# Nanobody recognition of a Macrococcus phosphohexomutase

A phenylalanine stands at the start of a β-strand in the phosphohexomutase from Macrococcus, directly after a second phenylalanine in the preceding loop. Its ring belongs to a surface of strands and short loops, the site considered here for a 122-residue nanobody.

Target sequence: MRTYISNSFFTVKQLLIEDHYEYTKQQDYTLMSVLSGKGTLTADGQVYTIKKGDHFILTTEDKEIKLQGKLDIIESYV

Starting nanobody: QVQLQESGGGLVQAGGSLRLSCAKSGRTLFIITVGWFRQAPGKEREFVAAIGMEVPGTNYADSVKGRFTILRDKGMNTAYLQMNSLEPEDTAVYYCAALGIDLRKGRPYEFWGQGTQVTVSS

Backbone model:
């Protein structure tokens, strides 16, 4: 994981995933942007296929996050 | 390249209001966050407000909470800054800034405007 910008106002992190990555989301909302690769997102018990060019928002209902596949994702939140 | 240009600054009396706008031109990027910053003479640039363009969320400096409001500008894919109850201490050059993703290069970029002067007289 690489953090490009993190300050008291907004955060941008890069998630470089080779196989899988799990975490508990601490913020209420986050935007994920898939820069390369393909795989799946599991959030709130549902599984979604994701690929390069996809953008999606995780909400307060999406606490346990699982990403599977070879993925390069930008995560950002305010 | 993306270029930002602020507008709406000027001279206003204490207690007055101004609305700052941010114009975006150049290549279209996927804009994540827009923020406003300010710099008074002889001081460091400081954060004022930020808003997520795709996600809910705003953040304000303590010194402006309750007086300033940041709002999305859907047309420009940027944000307005509504400044009410202005005080002489708000006098500064105000900059809009945007964080976007260049999908072709696969990384985020920061973009800054040239600034607009806000002067609050007593």
């Amino acid at each position: 994981m690489r953090t490009y910008i993190s300050n008291s106002f907004f955060t941008v992190k890069q998630l470089l995933i080779e196989d899988h990555y799990e975490y508990t989301k601490q913020q209420d909302y986050t935007l994920m942007s898939v820069l390369s690769g393909k795989g799946t997102l599991t959030a709130d018990g549902q599984v979604y296929t994701i690929k390069k060019g996809d953008h999606f928002i995780l909400t307060t209902e999406d606490k346990e996050i699982k990403l599977q596949g070879k993925l390069d994702i930008i995560e950002s939140y305010v | 390249q993306v270029q930002l240009q602020e507008s709406g600054g000027g001279l206003v009396q204490a207690g007055g209001s101004l609305r700052l706008s941010c114009a975006k031109s150049g290549r279209t990027l996927f804009i994540i966050t827009v923020g406003w910053f300010r710099q008074a003479p002889g001081k460091e640039r400081e954060f004022v407000a930020a808003i997520g363009m795709e996600v809910p969320g705003t953040n304000y400096a303590d010194s402006v909470k309750g007086r300033f409001t940041i709002l999305r500008d859907k047309g420009m894919n940027t944000a307005y800054l509504q400044m009410n109850s202005l005080e002489p201490e708000d006098t500064a050059v105000y900059y809009c800034a945007a964080l976007g993703i260049d999908l072709r290069k696969g990384r985020p970029y920061e973009f800054w405007g040239q600034g607009t002067q806000v002067t609050v007289s007593s």

All structures and binding effects described here are computed, and none of these nanobodies has been made or assayed. Residues are numbered sequentially along each chain, without an antibody numbering scheme. Every mutation is in the nanobody, and each candidate is built on and compared with the reference, the best design up to that point. The first reference is the starting nanobody, whose placement on the target is uncertain.

## Leu103→Met/Pro108→Val

With Leu103→Met/Pro108→Val in CDR3, the candidate ranks better and becomes the reference. A defined binding mode appears, in which Met103 lies against target Leu35 and His55, and Val108 against target Val12 and Ile74. Methionine's flexible chain may adapt well to this surface, while valine offers a compact nonpolar group without proline's backbone restriction. The contributions of the two cannot be separated.

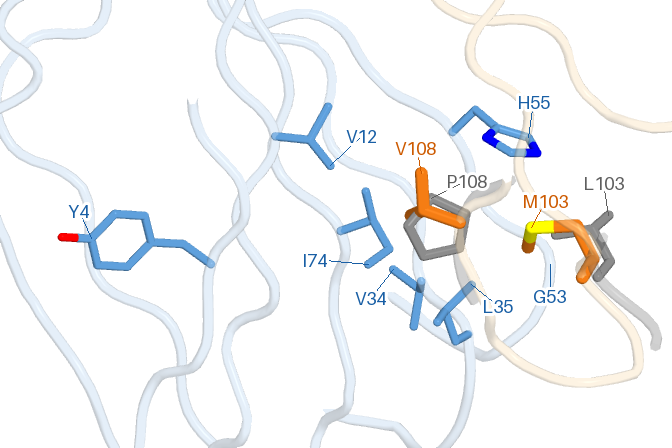
Leu103→Met/Pro108→Val near target Val12, Leu35, His55 and Ile74, with old side chains gray, new ones orange and target residues blue. Throughout, dashed lines are the polar contacts of just the one model drawn; some don't hold up in repeat predictions, and the text doesn't count them.

## Gly52→Tyr/Ile101→Val

The pair Gly52→Tyr/Ile101→Val is computed to be unfavorable. In the reference, Gly52 of CDR2 grazes target Val78, and Ile101 of CDR3 rests on target Ile74. The candidate has no reliable placement. A ring may not fit where glycine sat, or valine may cover Ile74 less well.

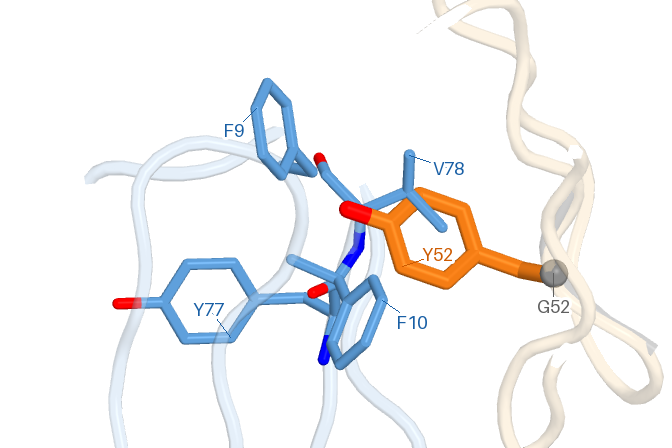
Gly52→Tyr, overlaid on the reference pose, near target Phe9, Phe10, Tyr77 and Val78.

## Glu54→Phe/Gly57→Trp

Two aromatic substitutions in CDR2, Glu54→Phe/Gly57→Trp, are predicted to destabilize the complex. Glu54 originally leans on target Leu31 and Gly57 just reaches target Val78, but after mutation the binding mode is uncertain. Although both partners are nonpolar, the loop may be unable to accommodate so much added bulk.

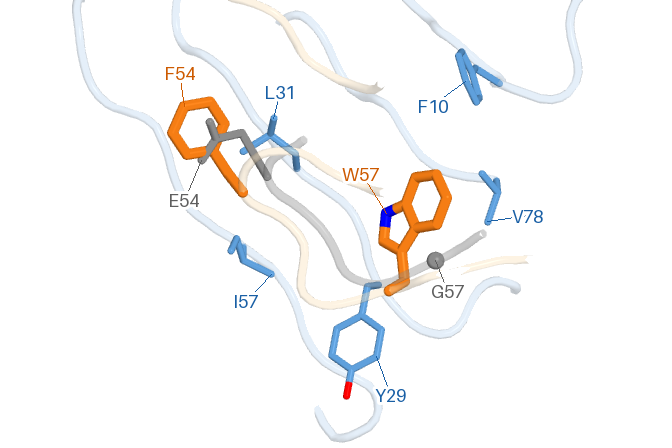
Glu54→Phe/Gly57→Trp with target Phe10, Tyr29, Leu31, Ile57 and Val78.

## Ile51→Trp/Gly57→Ser

The Ile51→Trp/Gly57→Ser candidate ranks far worse. Both CDR2 positions have only marginal contact with target Val78 in the reference, yet the candidate cannot be placed with confidence. The cause may lie within the nanobody, where position 51 typically faces the core and glycine permits backbone angles that other residues resist.

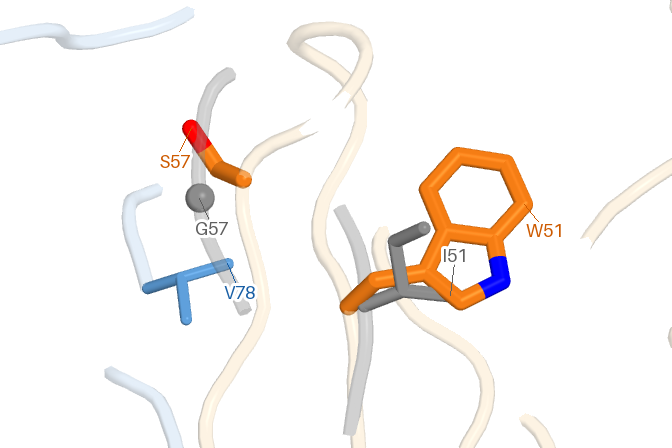
Ile51→Trp/Gly57→Ser, superimposed on the reference pose, beside target Val78.

## Thr33→Ile/Leu99→Val

Thr33→Ile/Leu99→Val is predicted to be strongly beneficial, and this candidate becomes the reference. In CDR1, Ile33 keeps threonine's contact with target Phe10 and adds target Val78. In CDR3, position 99 exchanges Phe10 for target Val12. Nanobody Val55 meanwhile loses contact with target Thr30.

Isoleucine retains threonine's β-branch but replaces the hydroxyl with hydrocarbon, which suits these nonpolar partners. The shorter Val99 may leave it more room at Phe10, although the gain can be assigned only to the pair.

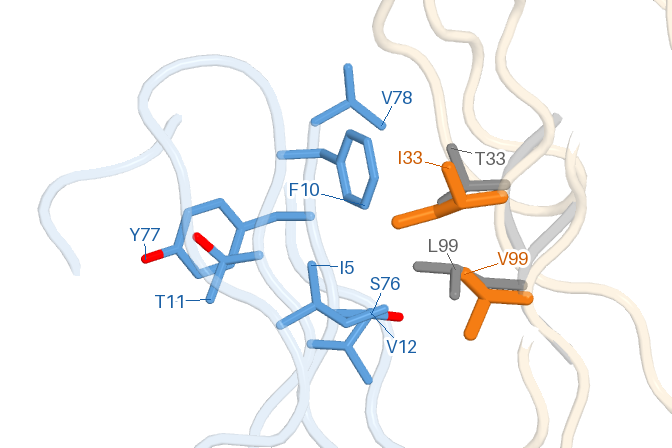
Thr33→Ile/Leu99→Val among target Phe10, Thr11, Val12 and Val78.

## Ile32→Phe/Ile51→Val

The combination Ile32→Phe/Ile51→Val ranks worse. In CDR1, Phe32 preserves isoleucine's contacts with target Val12 and Leu31 and extends to target Ser76, while nanobody Ile101 gains target Leu35. Position 51 stays at the fringe of target Val78. The contacts do not explain the decline, and a broader footprint is evidently no guarantee of better predicted binding.

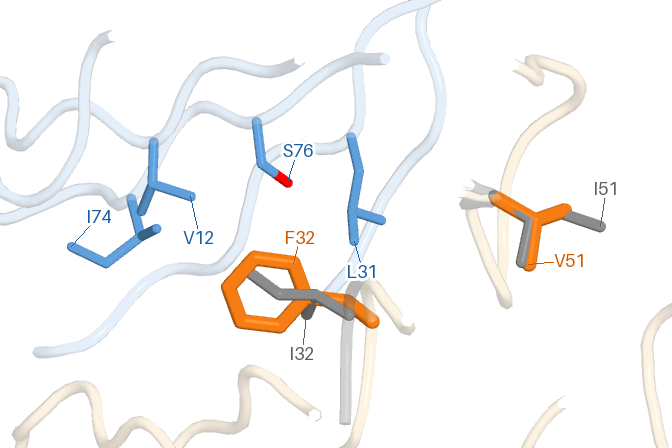
Ile32→Phe/Ile51→Val with target Val12, Leu31, Ile74 and Ser76.

## Gly106→Asp/Glu110→Pro

In CDR3, Gly106→Asp/Glu110→Pro is computed to be unfavorable. Gly106 only brushes target Leu35, whereas Asp106 forms a salt bridge with target Lys52. Pro110 gives up glutamate's faint contact with target Ile5, and nanobody Met103 loses target His55. An exposed ion pair competes with water and may repay too little for a disturbed loop.

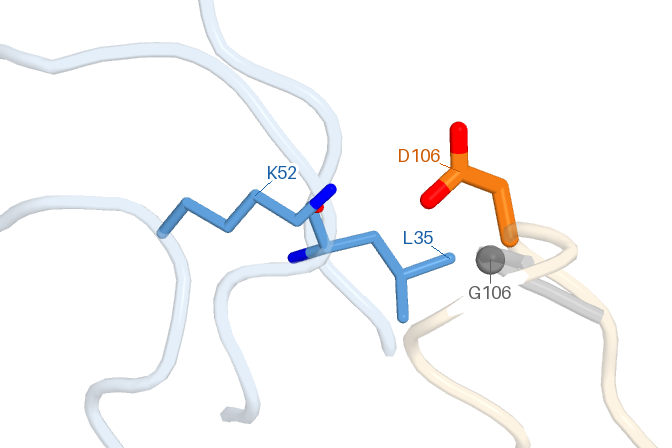
Gly106→Asp beside target Leu35 and Lys52.

## Ile51→Leu/Glu54→Ile

The CDR2 mutations Ile51→Leu/Glu54→Ile are predicted to be deleterious. Leu51 remains at the edge of target Val78, and Ile54 meets target Leu31 as glutamate did. With the same partners retained, the reason is unclear. Making position 54 nonpolar brings no net benefit in this pairing.

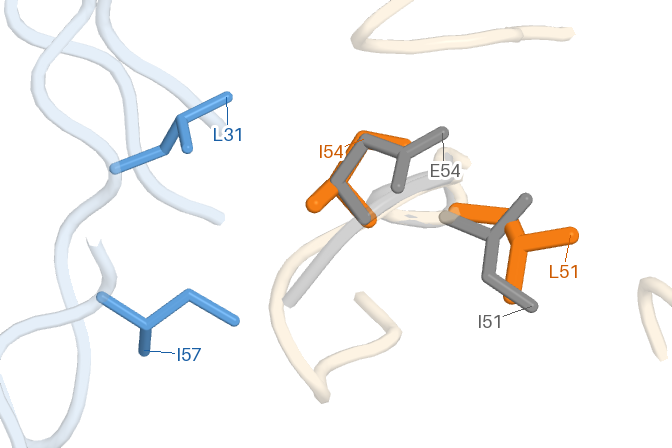
Ile51→Leu/Glu54→Ile near target Leu31 and Ile57.

## Ile33→Tyr/Ile101→Ser

Ile33→Tyr/Ile101→Ser is predicted to destabilize the complex severely. In the reference, Ile33 engages target Phe10 and Val78, and Ile101 covers target Ile74; the candidate has no dependable binding mode. Tyrosine may be too large for the first site, and serine too small and polar for the second.

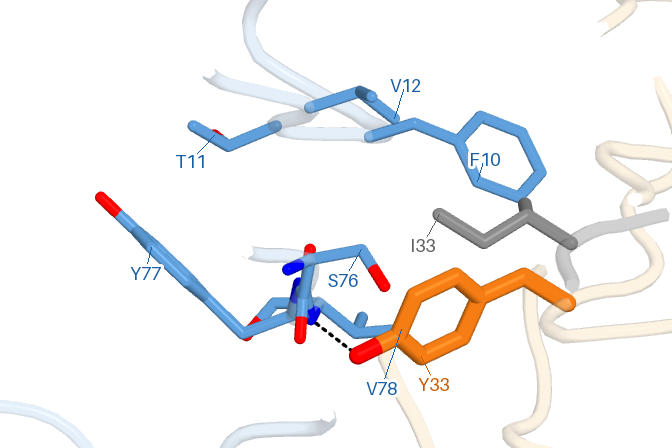
Ile33→Tyr among target Phe10, Val12, Ser76 and Val78.

## Pro56→Ala/Asn59→Lys

Introducing Pro56→Ala/Asn59→Lys into CDR2 yields a candidate that ranks worse. Ala56 maintains proline's contact with target Tyr29, which nanobody Val55 now also reaches. Lys59 still lies against target Phe9 but lacks the hydrogen bonds that Asn59 makes to the backbone of target Ser8 and Phe9. A short amide is well suited to pairing with exposed peptide groups, so its loss is a plausible cost.

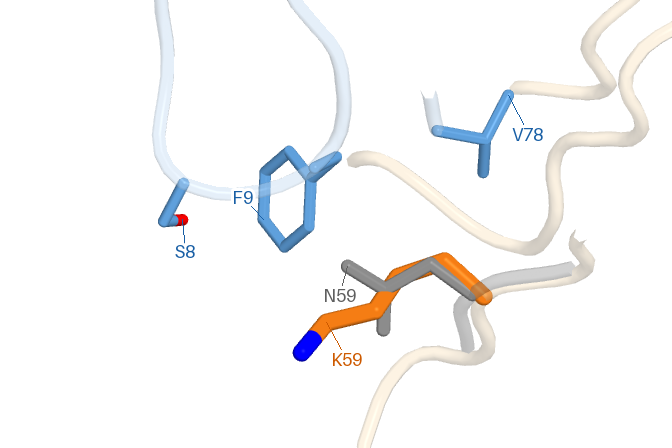
Asn59→Lys near target Ser8, Phe9 and Val78.

## Pro56→Gly/Gly106→Arg

The computed effect of Pro56→Gly/Gly106→Arg is unfavorable. Arg106 makes fuller contact with target Leu35 than glycine does, but Gly56 lets go of target Tyr29. Nanobody Val55 shifts from target Leu31 to Tyr29, and Met103 loses the contact with target Gly53 that it has in the reference. Both loops seem to be disturbed, perhaps outweighing what arginine adds.

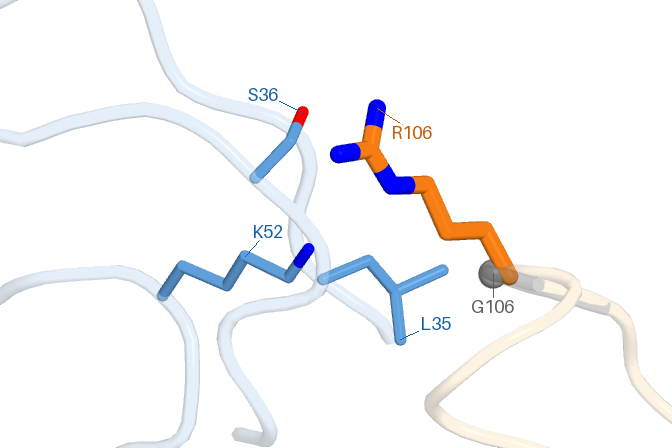
Gly106→Arg with target Leu35, Ser36 and Lys52.

## Pro56→Ser/Met103→Val

The candidate carrying Pro56→Ser/Met103→Val ranks far worse. Serine retains only a trace of proline's contact with target Tyr29. Where Met103 spans target Leu35, Gly53 and His55, Val103 meets Leu35 and Lys52. A short, branched side chain probably cannot follow methionine's path to the histidine, though the serine may share the blame.

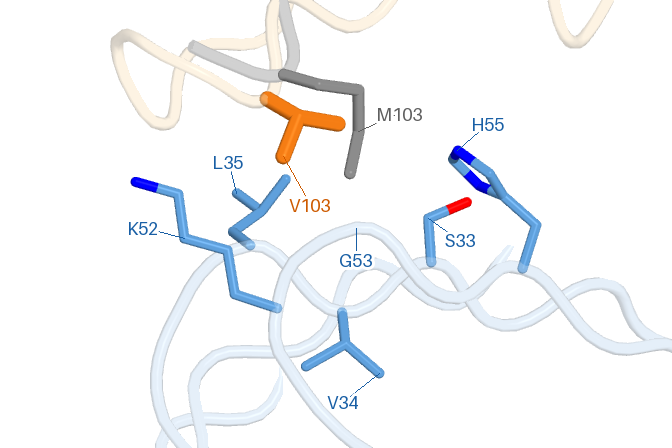
Met103→Val near target Leu35, Lys52, Gly53 and His55.

## Ile33→Val/Pro56→Leu

Ile33→Val/Pro56→Leu is predicted to be strongly deleterious. Val33 still touches target Phe10 and Val78, and Leu56 still touches target Tyr29, so the contacts alone give no explanation. Valine may fill its space less completely, or CDR2 may miss the constraint of the proline ring.

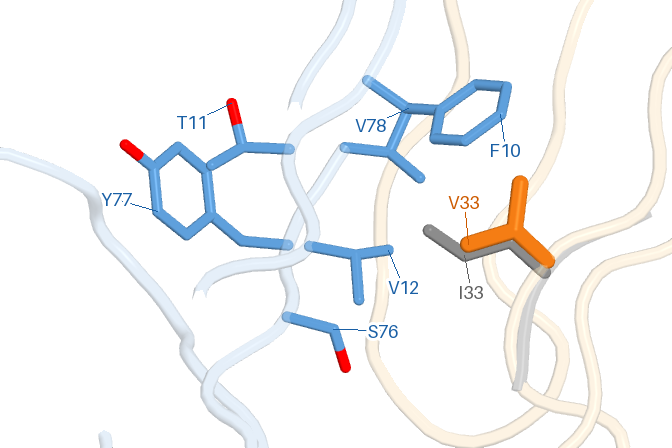
Ile33→Val among target Phe10, Thr11, Val12 and Val78.

## Pro56→Ala/Thr58→Ile

With Pro56→Ala/Thr58→Ile, CDR2 is altered in a way predicted to destabilize the complex. Ala56 remains against target Tyr29, and Ile58, like threonine, only skims target Val78. Nothing visible is lost. The recurring decline when Pro56 is replaced suggests a role in shaping the loop, although that change is never made alone.

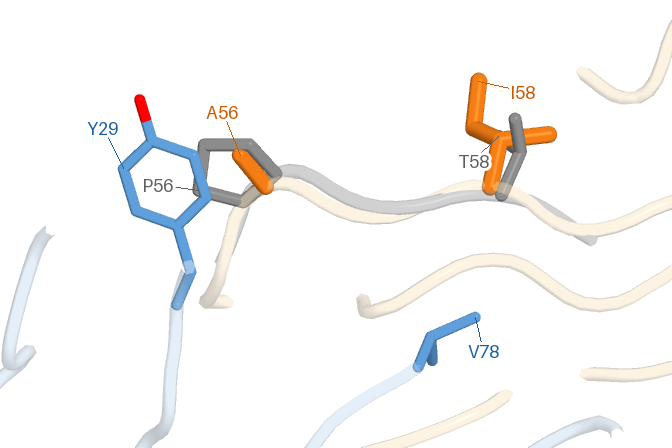
Pro56→Ala/Thr58→Ile beside target Tyr29 and Val78.

## Val99→Ser/Ile101→Gln

The CDR3 pair Val99→Ser/Ile101→Gln is computed to be highly unfavorable. The original side chains cover target Val12 and Ile74, respectively, and without them the nanobody's position becomes uncertain. These hydrocarbon partners offer no side-chain hydrogen bonds, so a hydroxyl or amide buried against them would probably shed water without compensation.

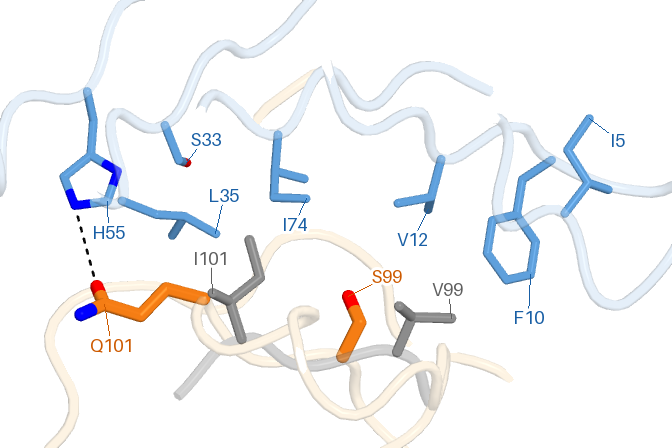
Val99→Ser/Ile101→Gln near target Phe10, Val12, Leu35 and Ile74.

## Phe30→Leu/Glu110→Tyr

Phe30→Leu/Glu110→Tyr ranks worse than the reference. Phe30 of CDR1 bridges target Leu31 and His55, whereas leucine keeps only His55. Tyr110 turns a glancing contact with target Ile5 into a substantial one, but this peripheral gain may not offset the missing ring.

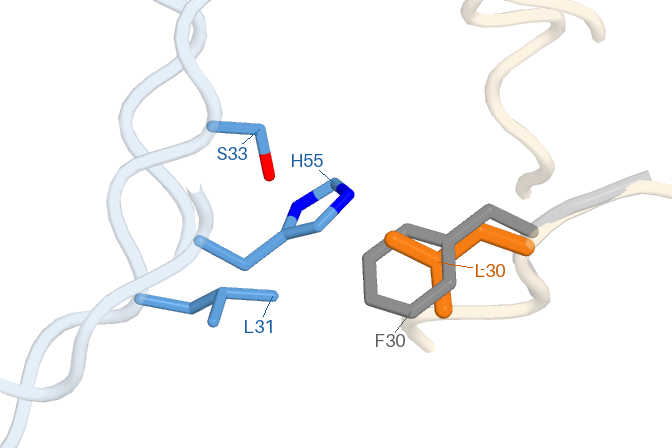
Phe30→Leu with target Leu31, Ser33 and His55.

## Phe30→Ile/Pro56→Val

For Phe30→Ile/Pro56→Val, the prediction is a large destabilization of the complex. Ile30, like Leu30, retains target His55 and loses target Leu31. Val56 takes over proline's contact with target Tyr29, joined by nanobody Val55. The same loss with two aliphatic replacements suggests that position 30 needs the reach of phenylalanine, although the proline's removal may add to the penalty.

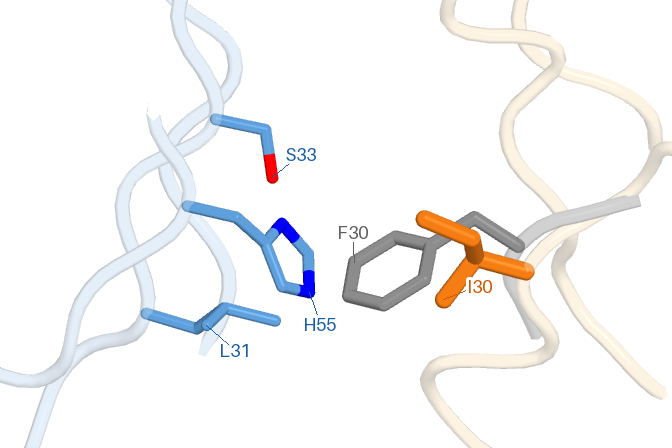
Phe30→Ile with target Leu31, Ser33 and His55.

## Asn59→Tyr/Gly106→Ile

The mutations Asn59→Tyr/Gly106→Ile are predicted to be severely deleterious. In the reference, Asn59 lies against target Phe9 and hydrogen-bonds to the backbone there and at Ser8, while Gly106 sits lightly by target Leu35. No convincing placement emerges for the candidate. Tyrosine is unlikely to reproduce the amide's geometry, and isoleucine may strain a loop that favors glycine.

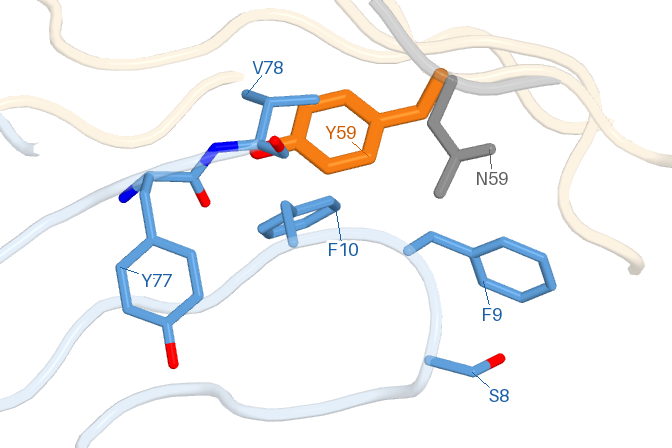
Asn59→Tyr, overlaid on the reference pose, near target Ser8, Phe9, Phe10 and Val78.

## The resulting nanobody

The best design overall carries Thr33→Ile/Leu99→Val/Leu103→Met/Pro108→Val. It ranks far better than the starting nanobody, and its interface is predicted with confidence.

Final sequence: QVQLQESGGGLVQAGGSLRLSCAKSGRTLFIIIVGWFRQAPGKEREFVAAIGMEVPGTNYADSVKGRFTILRDKGMNTAYLQMNSLEPEDTAVYYCAAVGIDMRKGRVYEFWGQGTQVTVSS

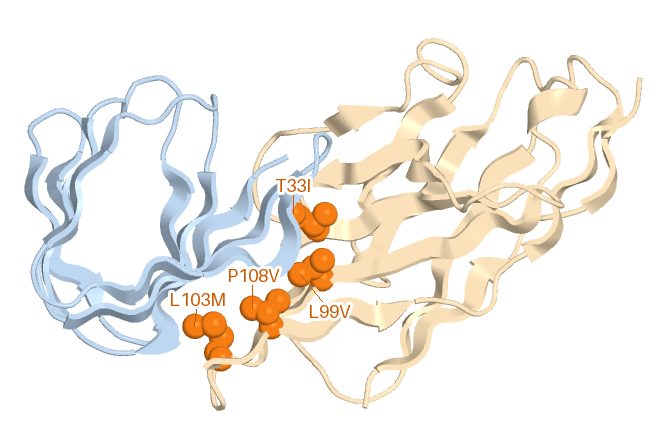
The whole final complex, with the target pale blue, the nanobody pale orange and side chains that differ from the start as orange spheres.

## What this target asks of a binder

The predictions favor closely fitted nonpolar side chains across the target's strands. Target Phe10 is met by nanobody Ile33 and Ala50, with Ile33 also reaching target Val78. Nanobody Ile32 and Val99 cover target Val12, while Ile101 and Val108 cover target Ile74, and Val108 now also contacts target Tyr4. Medium-sized aliphatic residues appear best suited to positions 32, 33, 99, 101 and 108.

Around target His55, the predictions favor reach: an aromatic Phe30 that also touches target Leu31, and a long, flexible Met103 that spans target Leu35 and Gly53. Nanobody Ile32, Glu54 and Val55 surround Leu31 as well, with Val55 extending to target Ile57. At the target's loops, the preferred residues are a rigid Pro56 against Tyr29 and a short amide, Asn59, bonded to the backbone of Ser8 and Phe9. Framework Phe47 adds contact with target Phe9.

The changes to avoid, each observed only alongside a second mutation, are polar residues at nanobody positions 99 and 101, shorter side chains at 30, 101 and 103, and either a smaller residue or a ring at 33. The predictions also favor leaving Ile51, Pro56, Asn59 and the glycines at 52, 57 and 106 in place. Extra bulk or a salt bridge at the rim brings no net computed gain in these candidates, so preserving the central fit and the shape of the loops comes first.